# Designing a minibinder for HypA

The target is hydrogenase maturation factor HypA from Paucidesulfovibrio.

Target sequence: MHEMSLIDSILNILADERSKQNLGKITKVTLQNGKLAGVVTEALLFAWEALTPGTQFEGCEIEVRETPLILRCFSCKKEFEAESAMLAECPECGQEIGHEVVSGREFLIENVEVEDSEGEAGGDTAPTS

Starting binder, the first template: GKIMYLVLFEQDEYGKWDADDVEVKESDDYEEVVEEIYGVEVEKFSEKENKAAYEAEDGTIYNVAFYDTEKEAEDFAEKVIEAAKQ

Predicted structure:
Amino acid sequence: MHEMSLIDSILNILADERSKQNLGKITKVTLQNGKLAGVVTEALLFAWEALTPGTQFEGCEIEVRETPLILRCFSCKKEFEAESAMLAECPECGQEIGHEVVSGREFLIENVEVEDSEGEAGGDTAPTS
Amino acid sequence: GKIMYLVLFEQDEYGKWDADDVEVKESDDYEEVVEEIYGVEVEKFSEKENKAAYEAEDGTIYNVAFYDTEKEAEDFAEKVIEAAKQ
């Protein structure tokens, strides 16, 4: 379960960052999932729902942003969006193999939203926001 | 089978390859050549026109181009070799 291990690692990273930076509750996480990352978005979402209950991430929203594969033609250097790194016809010159992968293999935490830590202080003494 | 001229090269996960690893082969059995040169089952390859390719889990892309004449194959191989030097 590759995606389960990925989500577990992400939750550990986020917990560490929350502690180190004294952040409020993390309420939304956006992940970037490149076309060639080898990661299945639906499996990530399943893993998130399996691993967050009973933790500081219970109720935390997840968004997975799938990002395109961008190739550069070896022959004419045109950069273009493709569905696959192989057998992708360059729109400028027609070459089908040998293209460089410019982007689309990344898998990373793109954004994290947190609650205002004032809302978690407990008690009636609230600082002015 | 029909004798064909094959150009073979493999790209890493970034789409790069070594000019010294570009192969040109004459064969009537491209399946045998692919399995011998790449060590990969031919059933994993996708074909389109005169090209075939397979992307492995580690991001390696195995490429084959098929030509009717040695001259055509050598011309393509030269282009591929030159591009690797960039």

Every structure here, like every gain, loss or tie in binding, is a computational estimate rather than a measurement.

1. Q: How would E55W change the interaction with the target? A: It is predicted to weaken it greatly. The binder's Glu55, on strand 4, only grazes the target's Leu36, Ser84, Ala85 and Met86. With tryptophan there, the binder has no reliable placement. Those light contacts do not explain the loss, though the site may depend on glutamate's particular shape and charge.

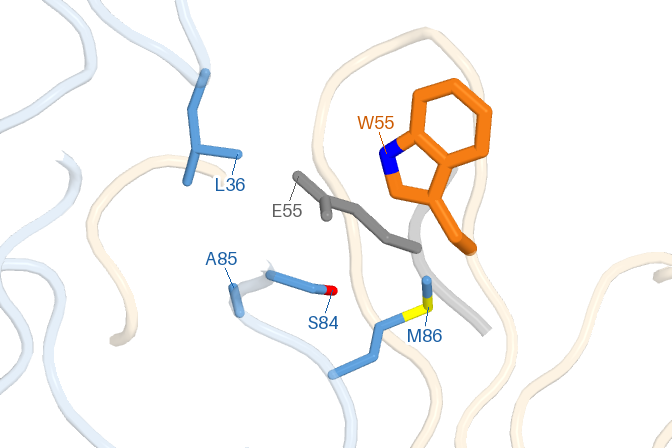
The E55W swap beside target Leu36, Ser84, Ala85 and Met86, with the old side chain gray, the new one orange and target residues blue. Throughout, dashed lines are the polar contacts of just the one model drawn; the text goes by what most predictions agree on, which may be fewer bonds.

2. Q: Is binding impaired by Q11H? A: No, it is predicted to be roughly preserved. On binder strand 1, Gln11 rests against target Gly98 and hydrogen-bonds to the backbone of Gly98 and His99. Histidine merely brushes Gly98, so those bonds appear dispensable. The template stays.

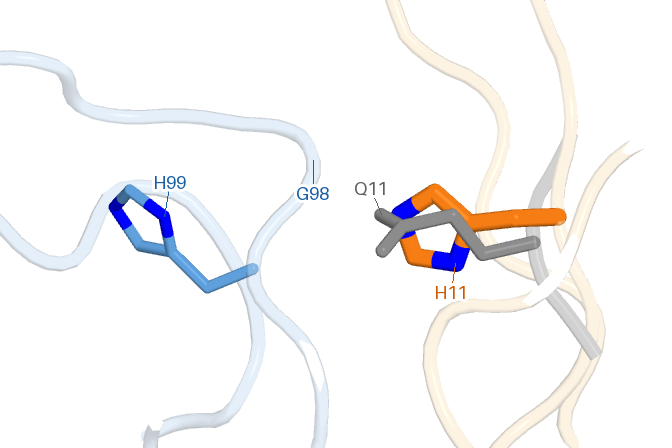
Q11H with target Gly98 and His99.

3. Q: Is the effect of G15M with E55D on affinity positive, negative, or null? A: Strongly negative, by prediction. Gly15, in a binder loop, skims target His99, Glu100 and Val101, and the variant's docking is uncertain. Methionine may restrict a turn that glycine allows, while aspartate keeps the charge of Glu55 but shortens its reach. Either could be responsible.

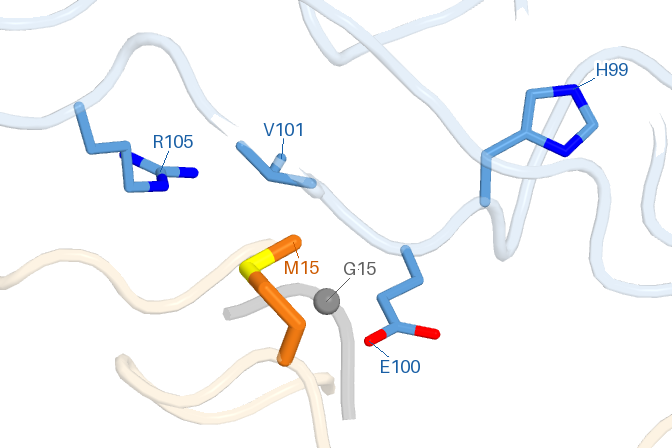
G15M near target His99, Glu100, Val101 and Arg105.

4. Q: Do A53V and E55R cost us anything in binding to the target? A: Yes, much of the predicted binding is lost. Ala53, on binder strand 4, nestles against target Met86 and Leu87, where a branched valine may not fit. Arginine also reverses the charge at binder position 55. No dependable complex emerges, and the two effects cannot be separated.

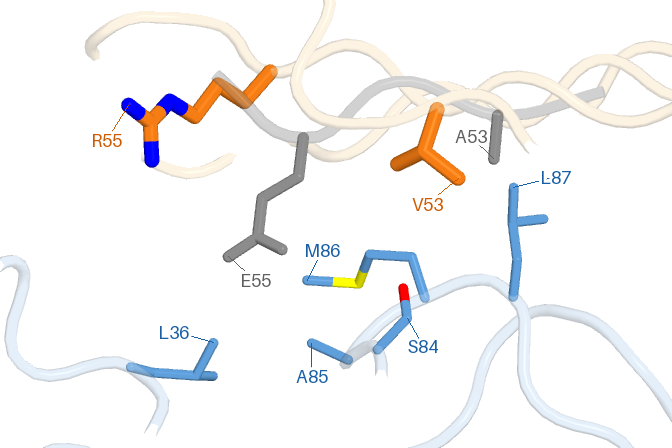
A53V and E55R with target Leu36, Ser84, Ala85, Met86 and Leu87.

5. Q: Would the G15Q, K48R, A52Y variant outcompete the template for the target? A: No, it is predicted to lose. The binder's Lys48, on strand 3, lies against target Leu87, which Ala52 on strand 4 just reaches. Gly15 again acquires a side chain. All three swaps add bulk near the target, so crowding is possible, but the modelled arrangement is too uncertain to show it.

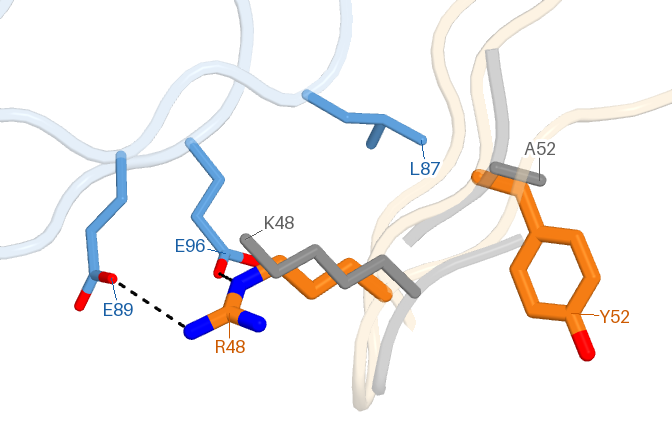
K48R and A52Y near target Leu87, Glu89 and Glu96.

6. Q: How would E47L, K48R and E55I change the interaction with the target? A: They are expected to weaken it. The binder's Glu47, on strand 3, has only glancing contact with target Leu87. Two acids become hydrophobic and Lys48 gains a broader tip, leaving the binder without a settled position. K48R is shared with design 5, but Glu55 also changes, so the cause remains open.

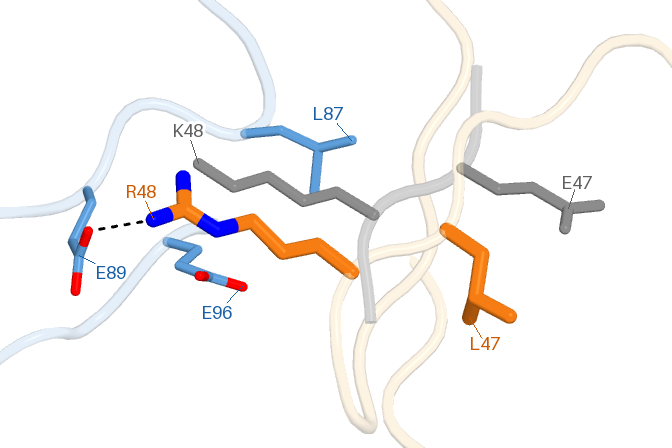
K48R and E47L near target Leu87, Glu89 and Glu96.

7. Q: Is binding impaired by E47M? A: No, the computed binding is about the same. Methionine brushes target Leu87 just as glutamate does. This binder position seems too peripheral for its charge to matter or for a hydrophobic side chain to help. The starting design remains the template.

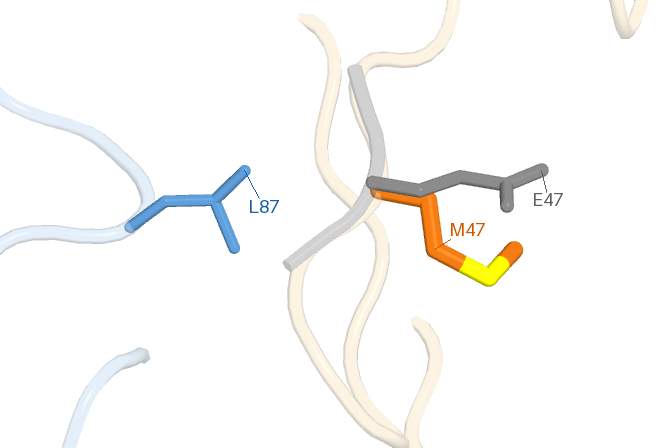
E47M beside target Leu87.

8. Q: Is the effect of E13Y with E49D on affinity positive, negative, or null? A: Positive, in the prediction. Both swaps sit in binder loops. Glu13 hardly meets target Val101 and Arg105, whereas Tyr13 lies against Arg105 and shares a backbone hydrogen bond with it. The shorter Asp49 now packs against target Glu96, although their like charges remain close. Either swap may supply the gain, and both enter the template.

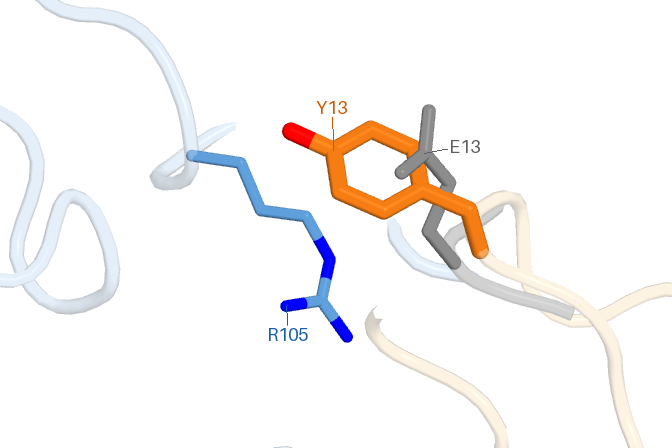
E13Y beside target Arg105.

9. Q: Do A52V and E55Q cost us anything in binding to the target? A: Yes, a large loss is predicted. In the updated template, the binder's Glu55 forms a salt bridge with target Arg105. Glutamine, similar in size but neutral, loses that pairing and rests on target Met86. Binder Val52 skims target Leu87 as alanine does, so the missing charge is the likelier cause, though it is not tested alone.

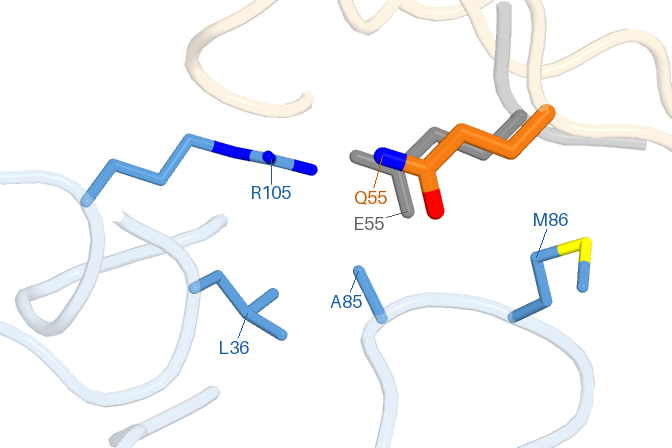
E55Q with target Leu36, Ala85, Met86 and Arg105.

10. Q: Would the E47S, K48Y, A53R variant outcompete the template for the target? A: No, it is predicted to lose badly. Binder Glu47 is marginal, but Lys48 lies against target Leu87 and Glu96, and Ala53 against Met86 and Leu87. Tyrosine removes a positive charge beside an acid, and arginine puts a long, charged chain on a hydrophobic patch. Either might explain why no trustworthy docking is found.

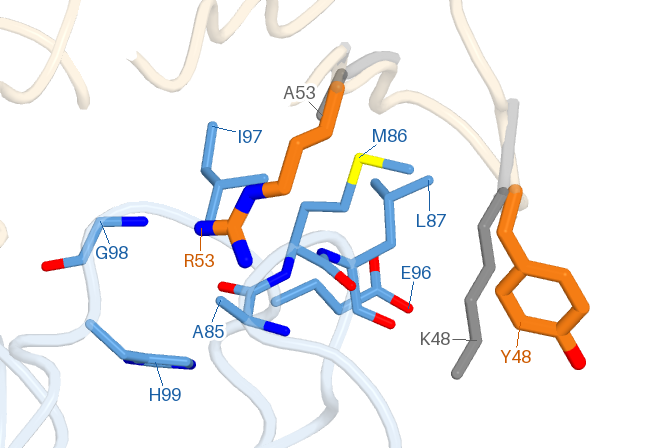
K48Y and A53R, overlaid on the template's pose, with target Ala85, Met86, Leu87, Glu96, Ile97, Gly98 and His99.

11. Q: How would V80L change the interaction with the target? A: It is predicted to strengthen it. On binder helix 2, both valine and leucine pack against target Phe74, but the longer leucine probably covers the ring better. The binder's nearby Phe76 also gains contact with target Gln95. This swap earns the credit alone and joins the template.

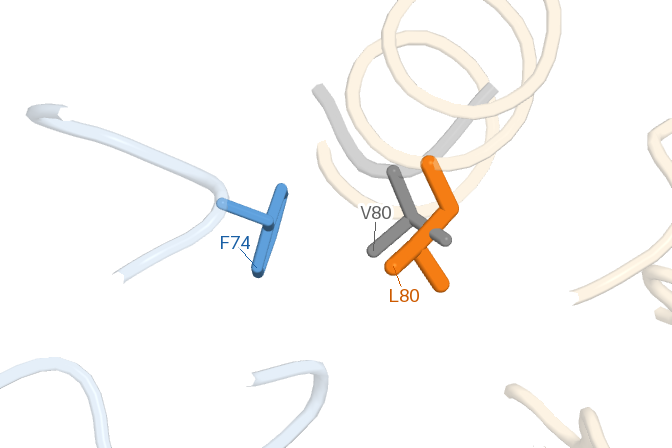
V80L beside target Phe74.

12. Q: Is binding impaired by Y14K, K16R and S46L? A: No, it is expected to be largely preserved. Binder loop residue 14 bonds to target Val101 backbone to backbone, which lysine does as readily as tyrosine. Arg16 keeps the salt bridge that Lys16 makes with target Glu100, though with less packing. On binder strand 3, Ser46 grazes target Met86 and Leu87, while leucine settles against Met86. With no net gain, the template stays.

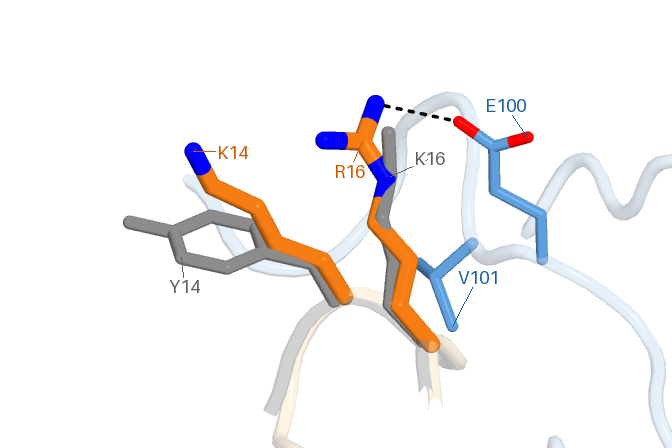
Y14K and K16R with target Glu100 and Val101.

13. Q: Is the effect of Y13E, D49G and A53Q on affinity positive, negative, or null? A: Heavily negative, as computed. The binder's Glu13 retains tyrosine's contacts with target Arg105, but Gly49 lets go of target Glu96. Binder Gln53 keeps target Met86 and Leu87, reaches Ile97 and hydrogen-bonds to the Leu87 backbone. Binder Glu55 also meets Met86. However, binder Lys51 loses its salt bridge to target Glu96, and binder Ile61 leaves target Ala85. The larger glutamine or the looser glycine loop may disturb the surrounding fit.

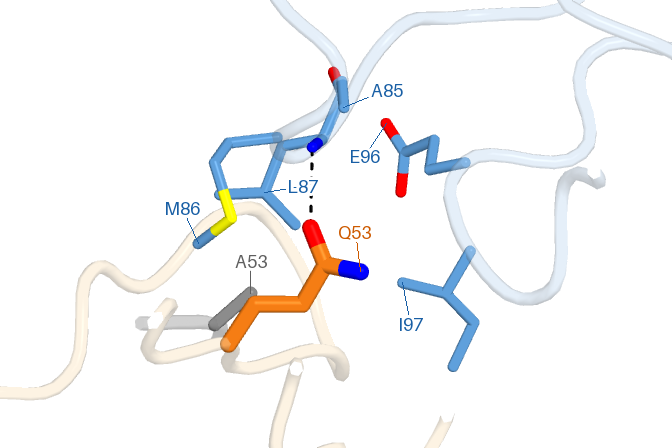
A53Q with target Ala85, Met86, Leu87, Glu96 and Ile97.

14. Q: Do W17L, F76H and L80E cost us anything in binding to the target? A: Yes, the predicted cost is large. All three original binder residues touch target Phe74. Trp17, in a loop, also meets target Gly98, and Phe76, on helix 2, meets target Gln95 and Ile97. The variant cannot be placed with confidence. Bringing polar histidine and charged glutamate to this hydrophobic patch is a plausible reason, although no swap is isolated.

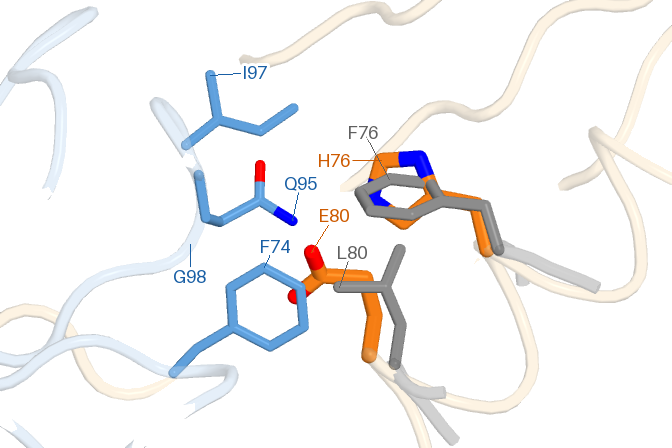
F76H and L80E near target Phe74, Gln95, Ile97 and Gly98.

15. Q: Would the W17H, Y38F, G59N variant outcompete the template for the target? A: Yes, it is predicted to. On binder strand 5, Asn59 packs against target Arg105, which glycine scarcely reaches. Binder His17 gives up tryptophan's contacts with target Phe74 and Gly98, and position 38, on helix 1, makes no lasting contact either way. Binder Phe76 also leaves target Gln95, and binder Lys79 loses a hydrogen bond to target Ser75. Asn59 may help, but the contacts do not fully explain the gain. All three swaps enter the template.

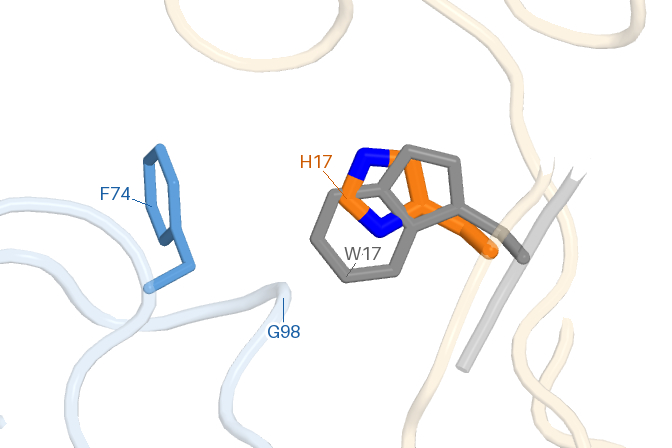
W17H near target Phe74 and Gly98.

16. Q: How would A83L change the interaction with the target? A: It is predicted to weaken it. On binder helix 2, leucine touches target Phe74 as alanine does, and binder Lys79 gains contact with the same ring. The contacts offer no clear reason for the loss, though a second leucine one turn from Leu80 may crowd the site. The swap is dropped.

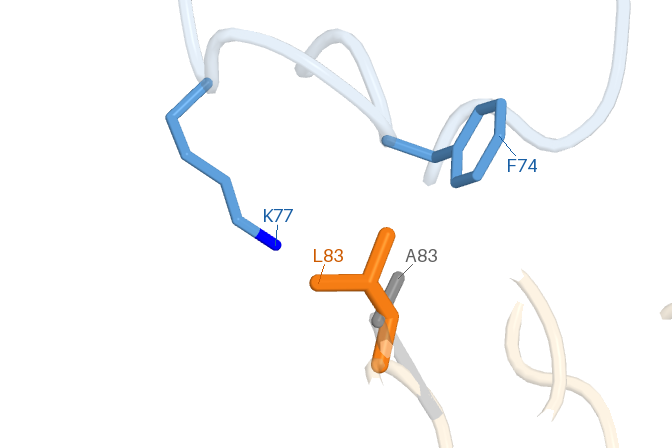
A83L with target Phe74 and Lys77.

The best overall is design 15, which carries E13Y, W17H, Y38F, E49D, G59N and V80L. Its modelled interface is confident, and its predicted binding is far better than the starting design's.

Final sequence: GKIMYLVLFEQDYYGKHDADDVEVKESDDYEEVVEEIFGVEVEKFSEKDNKAAYEAEDNTIYNVAFYDTEKEAEDFAEKLIEAAKQ

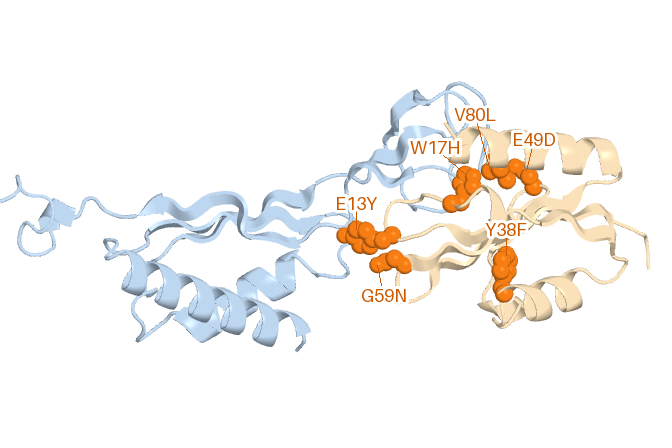
The whole final complex, with the target pale blue, the binder pale orange and side chains that differ from the start as orange spheres.

The predictions favor hydrophobic side chains of the right size. Target Phe74 is covered by the binder's Phe76, Leu80 and a small Ala83. Target Ala85, Met86 and Leu87 are met by binder Ala53 and Ile61, and target Ile97 by binder Phe9, Asn63 and Phe76.

Around these patches, the predictions favor complementary charges: binder Lys48 and Lys51 for target Glu96, lysine or arginine at binder position 16 for target Glu100, and binder Glu55 for target Arg105, with binder Tyr13 and Asn59 packed alongside. Binder position 14 holds target Val101 through its backbone, and positions 11, 14 and 47 tolerate the substitutions tried.

They argue against replacing binder Glu55 or enlarging Ala83. Less firmly, since these swaps only come in combination, they discourage changing the binder's Gly15 or Lys48, enlarging Ala52 or Ala53, and placing polar or charged side chains at positions 76 and 80.